# Designing an antibody Fv against the PanD regulatory factor

A tryptophan sits on a strand of the *Escherichia coli* PanD regulatory factor, offering a broad ring for packing and an NH for hydrogen bonding. The site around it mixes acidic side chains with small loop residues.

Target sequence: MKLTIIRLEKFSDQDRIDLQKIWPEYSPSSLQVDDNHRIYAARFNERLLAAVRVTLSGTEGALDSLRVREVTRRRGVGQYLLEEVLRNNPGVSCWWMADAGVEDRGVMTAFMQALGFTAQQGGWEKC

Starting Fv: VH: EVQLVQSGAEVKKPGESLKISCKGSGYSYFSRYIGWVRQMPGKGLEWMGIIDLGDSDTRYSPSFQGQVTISADKSITTAYLQWSSLKASDTAMYYCARPIILFSTFLVFLWGQGTLVTVSS VL: DIVMTQTPLSSPVTLGQPASISCRSSQSLLDSYGRTGLSWLQQRPGQPPRLLIYEDLPRLSGVPDRFSGSGAGTDFTLKISRVEAEDVGVYYCMQGLQYPFTFGGGTKVEIK

Predicted starting complex, target first:
């Protein structure tokens, strides 16, 4: 059984349960998606372990609400999730990650820098 | 840290021209959107206009259309705000801002430090 | 243009007491996904504005948990549960949904 990164275009009942555990603060309506408003998730054993929201605007991509479930935070799940998001959106020339809901900015900065992002006011940017 | 760095304060007389700048520090590539915001002494914030650095598309708020020019030089990641003939009423603090689109909304995570422009006889 | 109306214009508050700031838009700020196009900015004395709250994001880094935003449609509220000396400044609501982007007139929070 392998960890896979998926774009959620339809939500099974189990997906909705798992997303509610990843993001207990969001209402169901905030999980609506289309070609420019996407959710990418890490799946293992048919369960979602991590997710991130993506907004696409021309050649700019914005990431927010990156969350890895506590029981699975080891093993680089978050890094793999973001690497696949970037790889699957090659038309995006600039990425922004909002500094919101981040418990430790120093740890997150090291994580984002390993992905090629540079810290700035309010978040991280990769152009 | 990446910042928006604005040019220094200006003291001018009515009728003079002026061009102030906003440079993205630490960018290795273009920032897409740069906007300009005016704050007159003791007053609130006013959105003046926005430029898309990707294609130089520029949009002005109606009260600033024809009053200022917003431009950019992509090769040095710099946006400009320009007056051909300053008036005393142009005395204000001017901020550059970098909005990011999240969902359907422009949010401003990054602000320049401000450029004070004083226009007096 | 979307008109943003803030009340009160000034909010003198005793340290440790709550403050509540209202913002009303001339038209709905809900987008087609049910999300709100409104943010709150803080401007401390002598400083540029900074993004304080956008309700459809978790709390931004460096923003104390005593700040919260609520509302939908045309009526929005920023609350400070216990005002501290560092909260002195002017607070603006901003709509970024429809160009031209517009701000409320601002609310000055000060210690009395």
């Amino acid at each position: 059984m392998k960890l896979t990164i998926i774009r959620l275009e339809k939500f099974s009942d189990q997906d909705r349960i798992d997303l509610q555990k990843i993001w207990p603060e969001y209402s169901p309506s905030s999980l609506q998606v289309d070609d420019n408003h996407r959710i990418y998730a890490a799946r293992f054993n048919e369960r979602l372990l991590a997710a991130v929201r993506v907004t696409l605007s021309g050649t700019e991509g914005a990431l927010d609400s990156l969350r890895v479930r506590e029981v699975t935070r080891r093993r680089g799940v978050g890094q793999y999730l973001l690497e696949e998001v970037l790889r699957n959106n090659p038309g995006v020339s600039c990425w922004w990650m909002a500094d919101a809901g981040v418990e430790d900015r120093g740890v997150m900065t090291a994580f984002m820098q390993a992905l090629g992002f540079t810290a700035q006011q309010g978040g991280w940017e990769k152009c | 840290e990446v910042q928006l760095v604005q040019s220094g304060a200006e003291v001018k007389k009515p009728g003079e021209s002026l061009k102030i700048s906003c440079k993205g520090s630490g960018y290795s590539y273009f920032s897409r959107y740069i906007g300009w915001v005016r704050q007159m002494p003791g007053k609130g914030l006013e959105w003046m206009g926005i430029i898309d650095l990707g294609d130089s598309d520029t949009r002005y708020s109606p009260s600033f259309q024809g009053q200022v020019t917003i431009s950019a030089d992509k090769s040095i990641t710099t946006a400009y705000l320009q007056w051909s003939s300053l008036k005393a009423s142009d005395t204000a603090m001017y901020y550059c801002a970098r909005p990011i689109i999240l969902f359907s909304t422009f949010l401003v995570f990054l602000w320049g430090q401000g450029t004070l422009v004083t226009v007096s006889s | 243009d979307i008109v943003m109306t803030q009340t009160p214009l000034s909010s003198p508050v005793t340290l440790g007491q709550p403050a509540s700031i209202s913002c009303r838009s001339s038209q709905s700020l809900l987008d087609s996904y049910g999300r709100t196009g409104l943010s709150w900015l803080q401007q401390r004395p002598g400083q540029p504005p900074r993004l304080l709250i956008y309700e459809d994001l978790p709390r931004l880094s460096g923003v104390p948990d005593r700040f919260s935003g609520s509302g939908a449609g045309t009526d929005f509220t920023l609350k400070i549960s216990r005002v501290e000396a560092e909260d002195v400044g002017v607070y603006y609501c901003m709509q970024g949904l429809q160009y031209p982007f517009t701000f409320g007139g601002g609310t000055k929070v000060e210690i009395k």

Binder residues carry H: or L: for the heavy or light chain, while target residues, such as that tryptophan, W96, have no prefix. Numbering is sequential along each chain. Every structure and binding outcome here is computed, and none is measured. Each trial modifies the baseline, the best design so far.

## Trial 1: L:R59->G

In CDR-L2, L:R59 makes a backbone-to-backbone hydrogen bond with G101. The predicted effect of glycine on binding is neutral, and the baseline stays. The pose shifts, leaving glycine only grazing G101, while new H:F30 contacts with E60 and C94 may compensate.

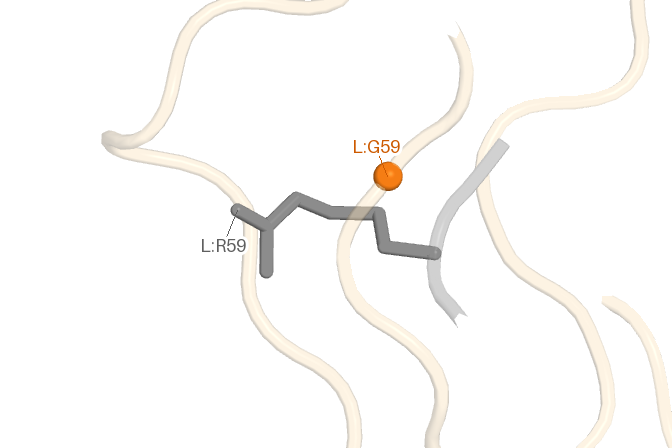
L:R59->G, with no target residue near enough to draw; close-ups show old side chains gray, new ones orange and target residues blue. Only one of the repeated predictions is pictured each time, with dashes for its possible hydrogen bonds; the discussion ignores those that don't recur across predictions.

## Trial 2: H:L110->Q and L:S32->Y

H:L110 in CDR-H3 rests against Q121, and L:S32 in CDR-L1 brushes Q32. The predicted consequence is greatly weakened binding, so both changes are dropped. No reliable pose emerges. Lost hydrophobic packing or added bulk could be responsible.

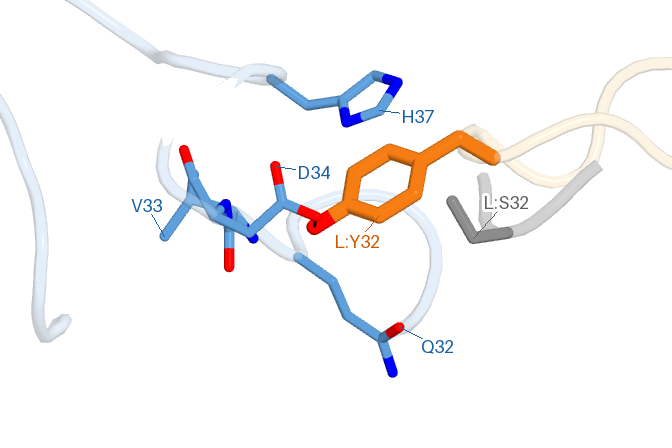
L:S32->Y beside target Q32, V33, D34 and H37, with the old binder overlaid on the new pose.

## Trial 3: H:P99->A, H:I101->K and L:R59->G

In CDR-H3, H:P99 has no consistent target contact and H:I101 leans on S57; L:R59 bonds to G101. With these changes in place, the binder is predicted to bind far better and becomes the baseline.

Neither new heavy-chain residue holds a target contact, and glycine keeps the G101 bond. The pose shifts, and H:S28 and H:Y29 gain hydrogen bonds to E125. Since glycine alone is neutral, the heavy-chain pair plausibly helps by reshaping CDR-H3, though neither change is isolated.

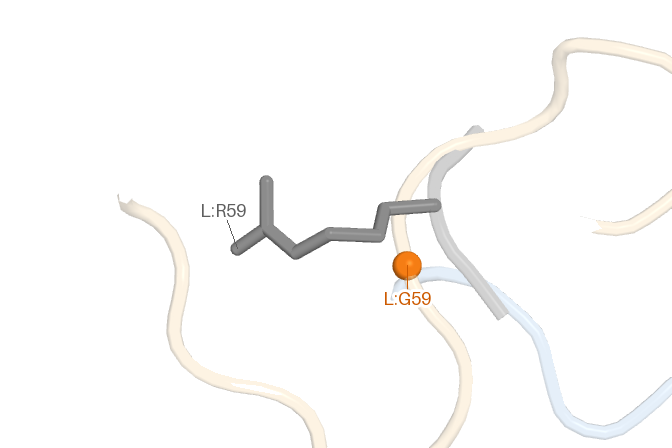
L:R59->G, with no target residue within drawing range.

## Trial 4: H:F109->N, L:R35->S and L:P58->N

H:F109 contacts Q121, and L:P58 contacts G101. L:R35 forms a salt bridge with D64 but lies near the positive R53. The set is predicted to be neutral for binding and is not kept.

H:N109 skims G122, L:N58 still meets G101, and L:S35 hydrogen-bonds to R53. Relief of charge repulsion may offset the lost salt bridge.

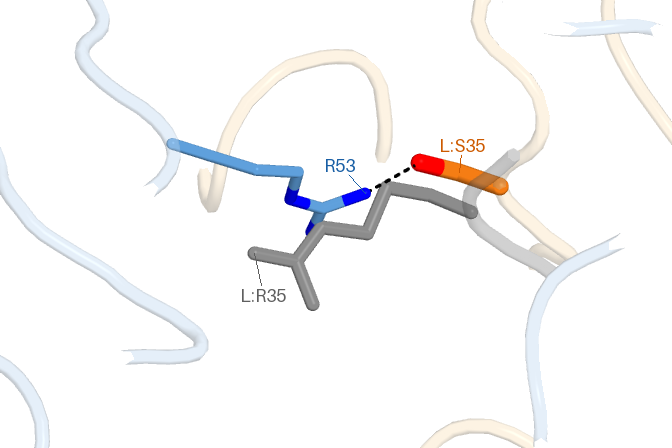
L:R35->S beside target R53, with the old binder overlaid on the new pose.

## Trial 5: H:Y29->F and H:F30->M

In CDR-H1, H:Y29 hydrogen-bonds to E60 and E125 and touches C94 and C127. H:F30 covers E60, C94, W95, W96 and E125. With both replaced, the binder is expected to bind less tightly, and the baseline stands.

H:F29, lacking the hydroxyl, loses the E60 bond and scarcely reaches E125, while H:M30 leaves both tryptophans. Either loss could matter.

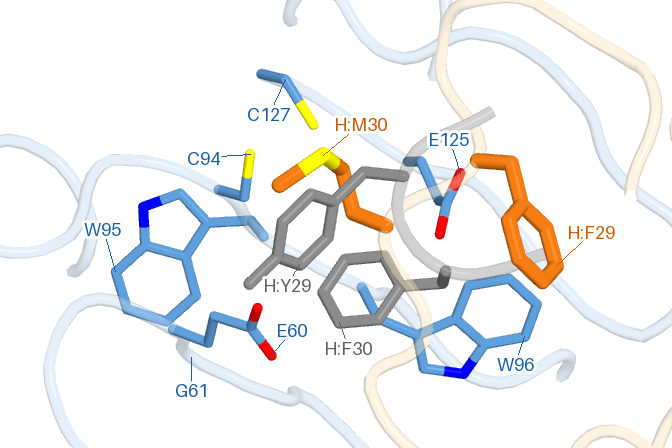
H:Y29->F and H:F30->M among target E60, C94, W95, W96 and E125.

## Trial 6: H:F103->Q

H:F103 in CDR-H3 lies across T55, S57, E60 and A62. The computed effect of glutamine on binding is strongly negative, so phenylalanine stays.

Glutamine hydrogen-bonds to R53 and T55, but the pose shifts and CDR-H1 loses backbone bonds to E125. New polar contacts apparently cannot replace a broad ring against these strands.

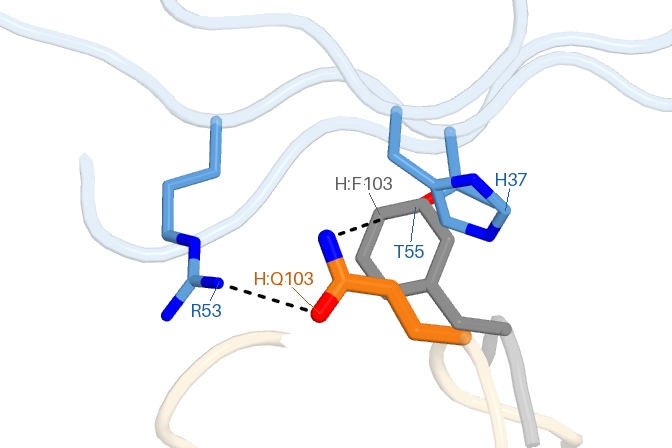
H:F103->Q near target H37, R53 and T55, with the old binder overlaid on the new pose.

## Trial 7: H:F109->L and L:S32->K

H:F109 rests on Q121, while L:S32 has no lasting contact. The modelled consequence is weakened binding, and the pair is set aside.

Leucine reaches W96, and lysine grazes S30 and Q32. In the shifted pose, H:F30 loses E60 and C94. That disturbance may explain the cost, but either change could cause it.

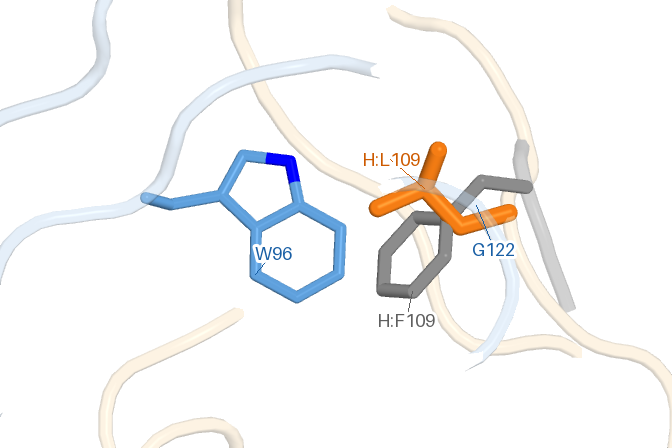
H:F109->L near target W96 and G122, with the old binder overlaid on the new pose.

## Trial 8: H:F30->I and L:G59->R

H:F30 covers the patch around W96, and L:G59 bonds to the G101 backbone. Together the changes are predicted to benefit binding, and both enter the baseline.

Isoleucine fits against C94, W96, E125 and C127, while the restored arginine keeps the backbone bond. Framework residue L:Y54 gains a hydrogen bond to W96, and L:P58 reaches A100. The Fv may be better seated, though neither change earns sole credit.

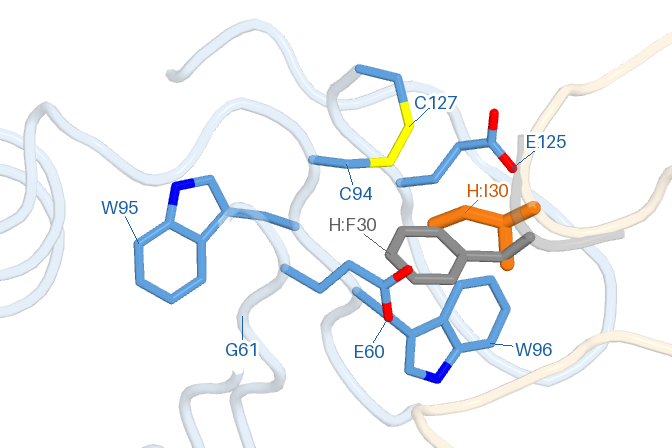
H:F30->I among target C94, W96, E125 and C127.

## Trial 9: L:L57->S

L:L57 in CDR-L2 sits against D64 and A100. With serine, the binder is predicted to bind far less tightly, so leucine remains.

The Fv adopts a different pose, with serine just brushing E25. Leucine's nonpolar bulk probably helps position the light chain.

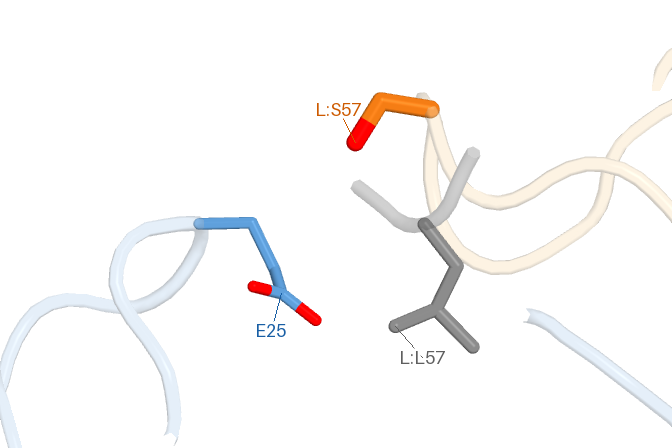
L:L57->S near target E25, with the old binder overlaid on the new pose.

## Trial 10: L:Y33->Q

L:Y33 in CDR-L1 touches S57 and hydrogen-bonds through its backbone to H37. The predicted effect on binding is slightly positive, and glutamine is carried forward. Both contacts persist, so they do not explain the gain.

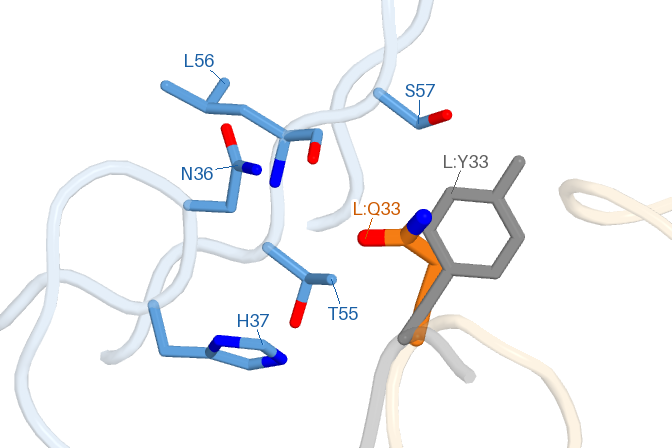
L:Y33->Q beside target N36, H37, T55 and S57.

## Trial 11: H:F109->L

H:F109 now contacts W96, Q121 and G122. The computed consequence is slightly strengthened binding, and leucine joins the baseline.

It keeps W96 and Q121, while L:Y54 gains a bond to the G122 backbone, perhaps because the smaller side chain leaves room. This casts suspicion on L:S32->K in trial 7, although that baseline differs.

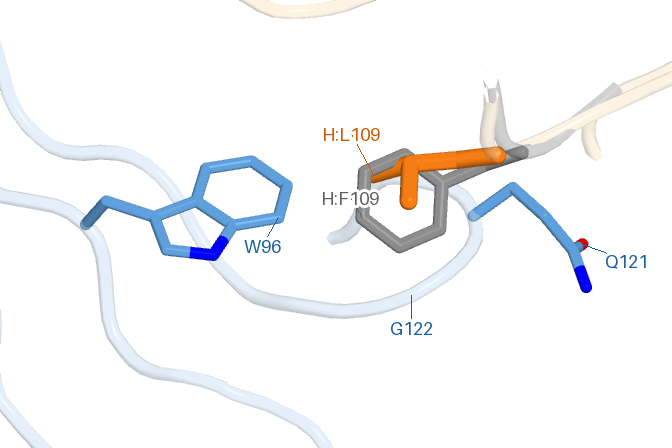
H:F109->L beside target W96, Q121 and G122.

## Trial 12: H:I30->F and L:Q33->Y

H:I30 meets W96, E125 and C127, while L:Q33 meets H37 and S57. With both rings restored, the binder is expected to bind about the same, and the baseline is unchanged.

Phenylalanine trades C127 for C94 and W95, and tyrosine adds a hydrogen bond to S57. Bonds lost elsewhere, including H:S28 to Q120, may balance these gains.

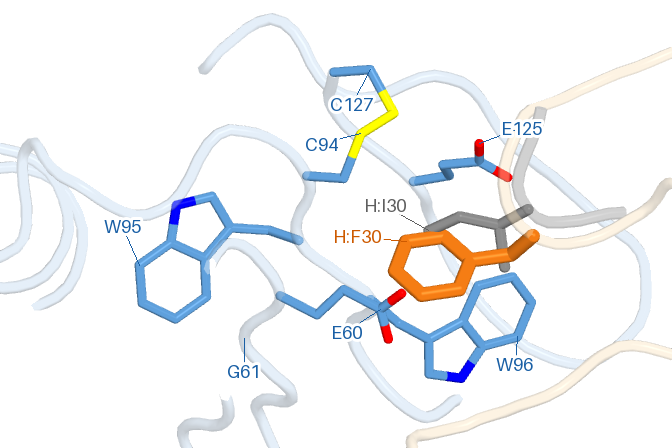
H:I30->F among target C94, W95, W96, E125 and C127.

## Trial 13: H:I30->F, H:S31->G and L:Q33->Y

H:I30 and L:Q33 start from the same contacts, and H:S31 only skims Q120 and E125. The combination is predicted to be detrimental to binding and is discarded.

The rings sit much as in trial 12, but H:F30 lacks its backbone bond to E125. Glycine is the only sequence difference from that trial, and its flexibility may loosen CDR-H1.

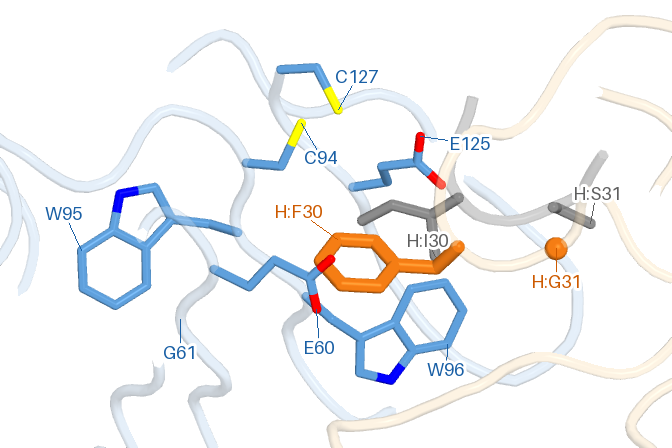
H:I30->F and H:S31->G near target E60, C94, W96 and E125.

## Trial 14: H:I30->L, L:Q33->Y and L:L57->S

H:I30 lies against W96, E125 and C127, L:Q33 against H37 and S57, and L:L57 against D64 and A100. With these changes, the modelled binder holds on far less tightly, and the baseline stays.

H:L30 hardly reaches E125, tyrosine bonds to D34 and H37, and serine bonds to the E25 backbone. Trial 9 makes serine the leading suspect, without clearing H:L30.

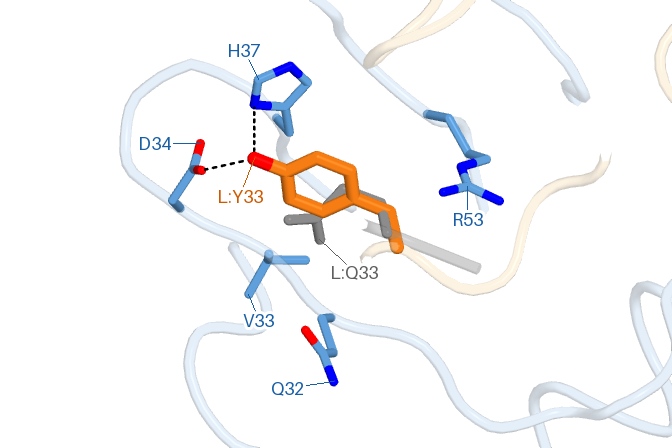
L:Q33->Y near target Q32, D34 and H37, with the old binder overlaid on the new pose.

## Trial 15: H:S31->Y, H:L109->K and L:L60->R

H:S31 grazes Q120 and E125, H:L109 contacts W96 and Q121, and L:L60 rests on A100. The predicted effect on binding is strongly negative, and nothing is kept.

No dependable pose is available to interpret. Placing charges at two packing positions is plausibly costly, but tyrosine's bulk may also contribute.

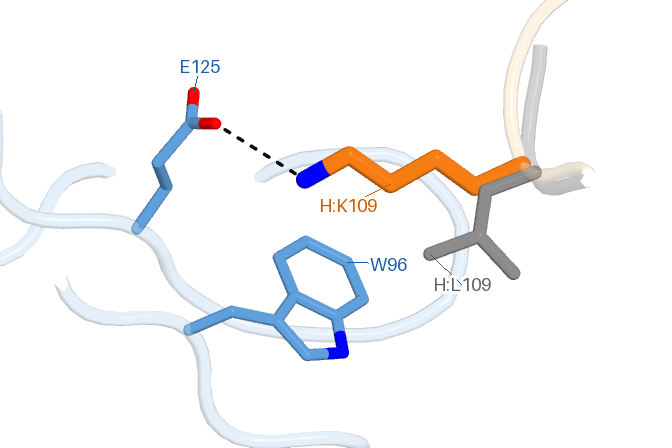
H:L109->K near target W96 and E125, with the old binder overlaid on the new pose.

## The resulting design

The best design comes from trial 11 and is predicted to bind far better than the start. It carries H:F30->I, H:P99->A, H:I101->K, H:F109->L and L:Y33->Q, and its interface is modelled with confidence.

Final sequence: VH: EVQLVQSGAEVKKPGESLKISCKGSGYSYISRYIGWVRQMPGKGLEWMGIIDLGDSDTRYSPSFQGQVTISADKSITTAYLQWSSLKASDTAMYYCARAIKLFSTFLVLLWGQGTLVTVSS VL: DIVMTQTPLSSPVTLGQPASISCRSSQSLLDSQGRTGLSWLQQRPGQPPRLLIYEDLPRLSGVPDRFSGSGAGTDFTLKISRVEAEDVGVYYCMQGLQYPFTFGGGTKVEIK

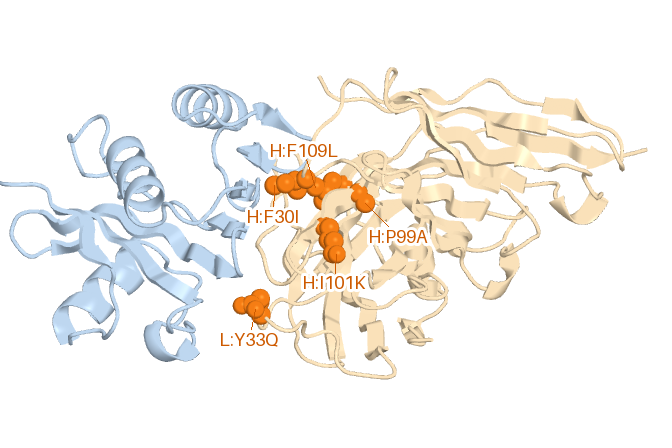
The final complex, with the target pale blue, the binder pale orange and side chains that differ from the start as orange spheres.

## What this target wants

The predictions favor nonpolar packing bordered by hydrogen bonds. Single changes argue most clearly for an aromatic ring at H:103, across T55, S57, E60 and A62, and for leucine at L:57, against D64 and A100. W96 is surrounded by H:I30, H:I100, H:L102 and H:L109, with a hydrogen bond from L:Y54. Isoleucine or phenylalanine can serve at H:30, while leucine at H:109 and glutamine at L:33 have slight advantages.

They also favor a CDR-H1 that hydrogen-bonds to E125, apparently helped indirectly by the H:A99 and H:K101 pair. L:59 bonds through its backbone and accepts arginine or glycine.

The predictions disfavor glutamine at H:103, serine at L:57 and, in the setting tried, glycine at H:31. More tentatively, because these changes come only in combinations, they advise against large side chains at L:32, glutamine at H:110, and positive charges at H:109 and L:60.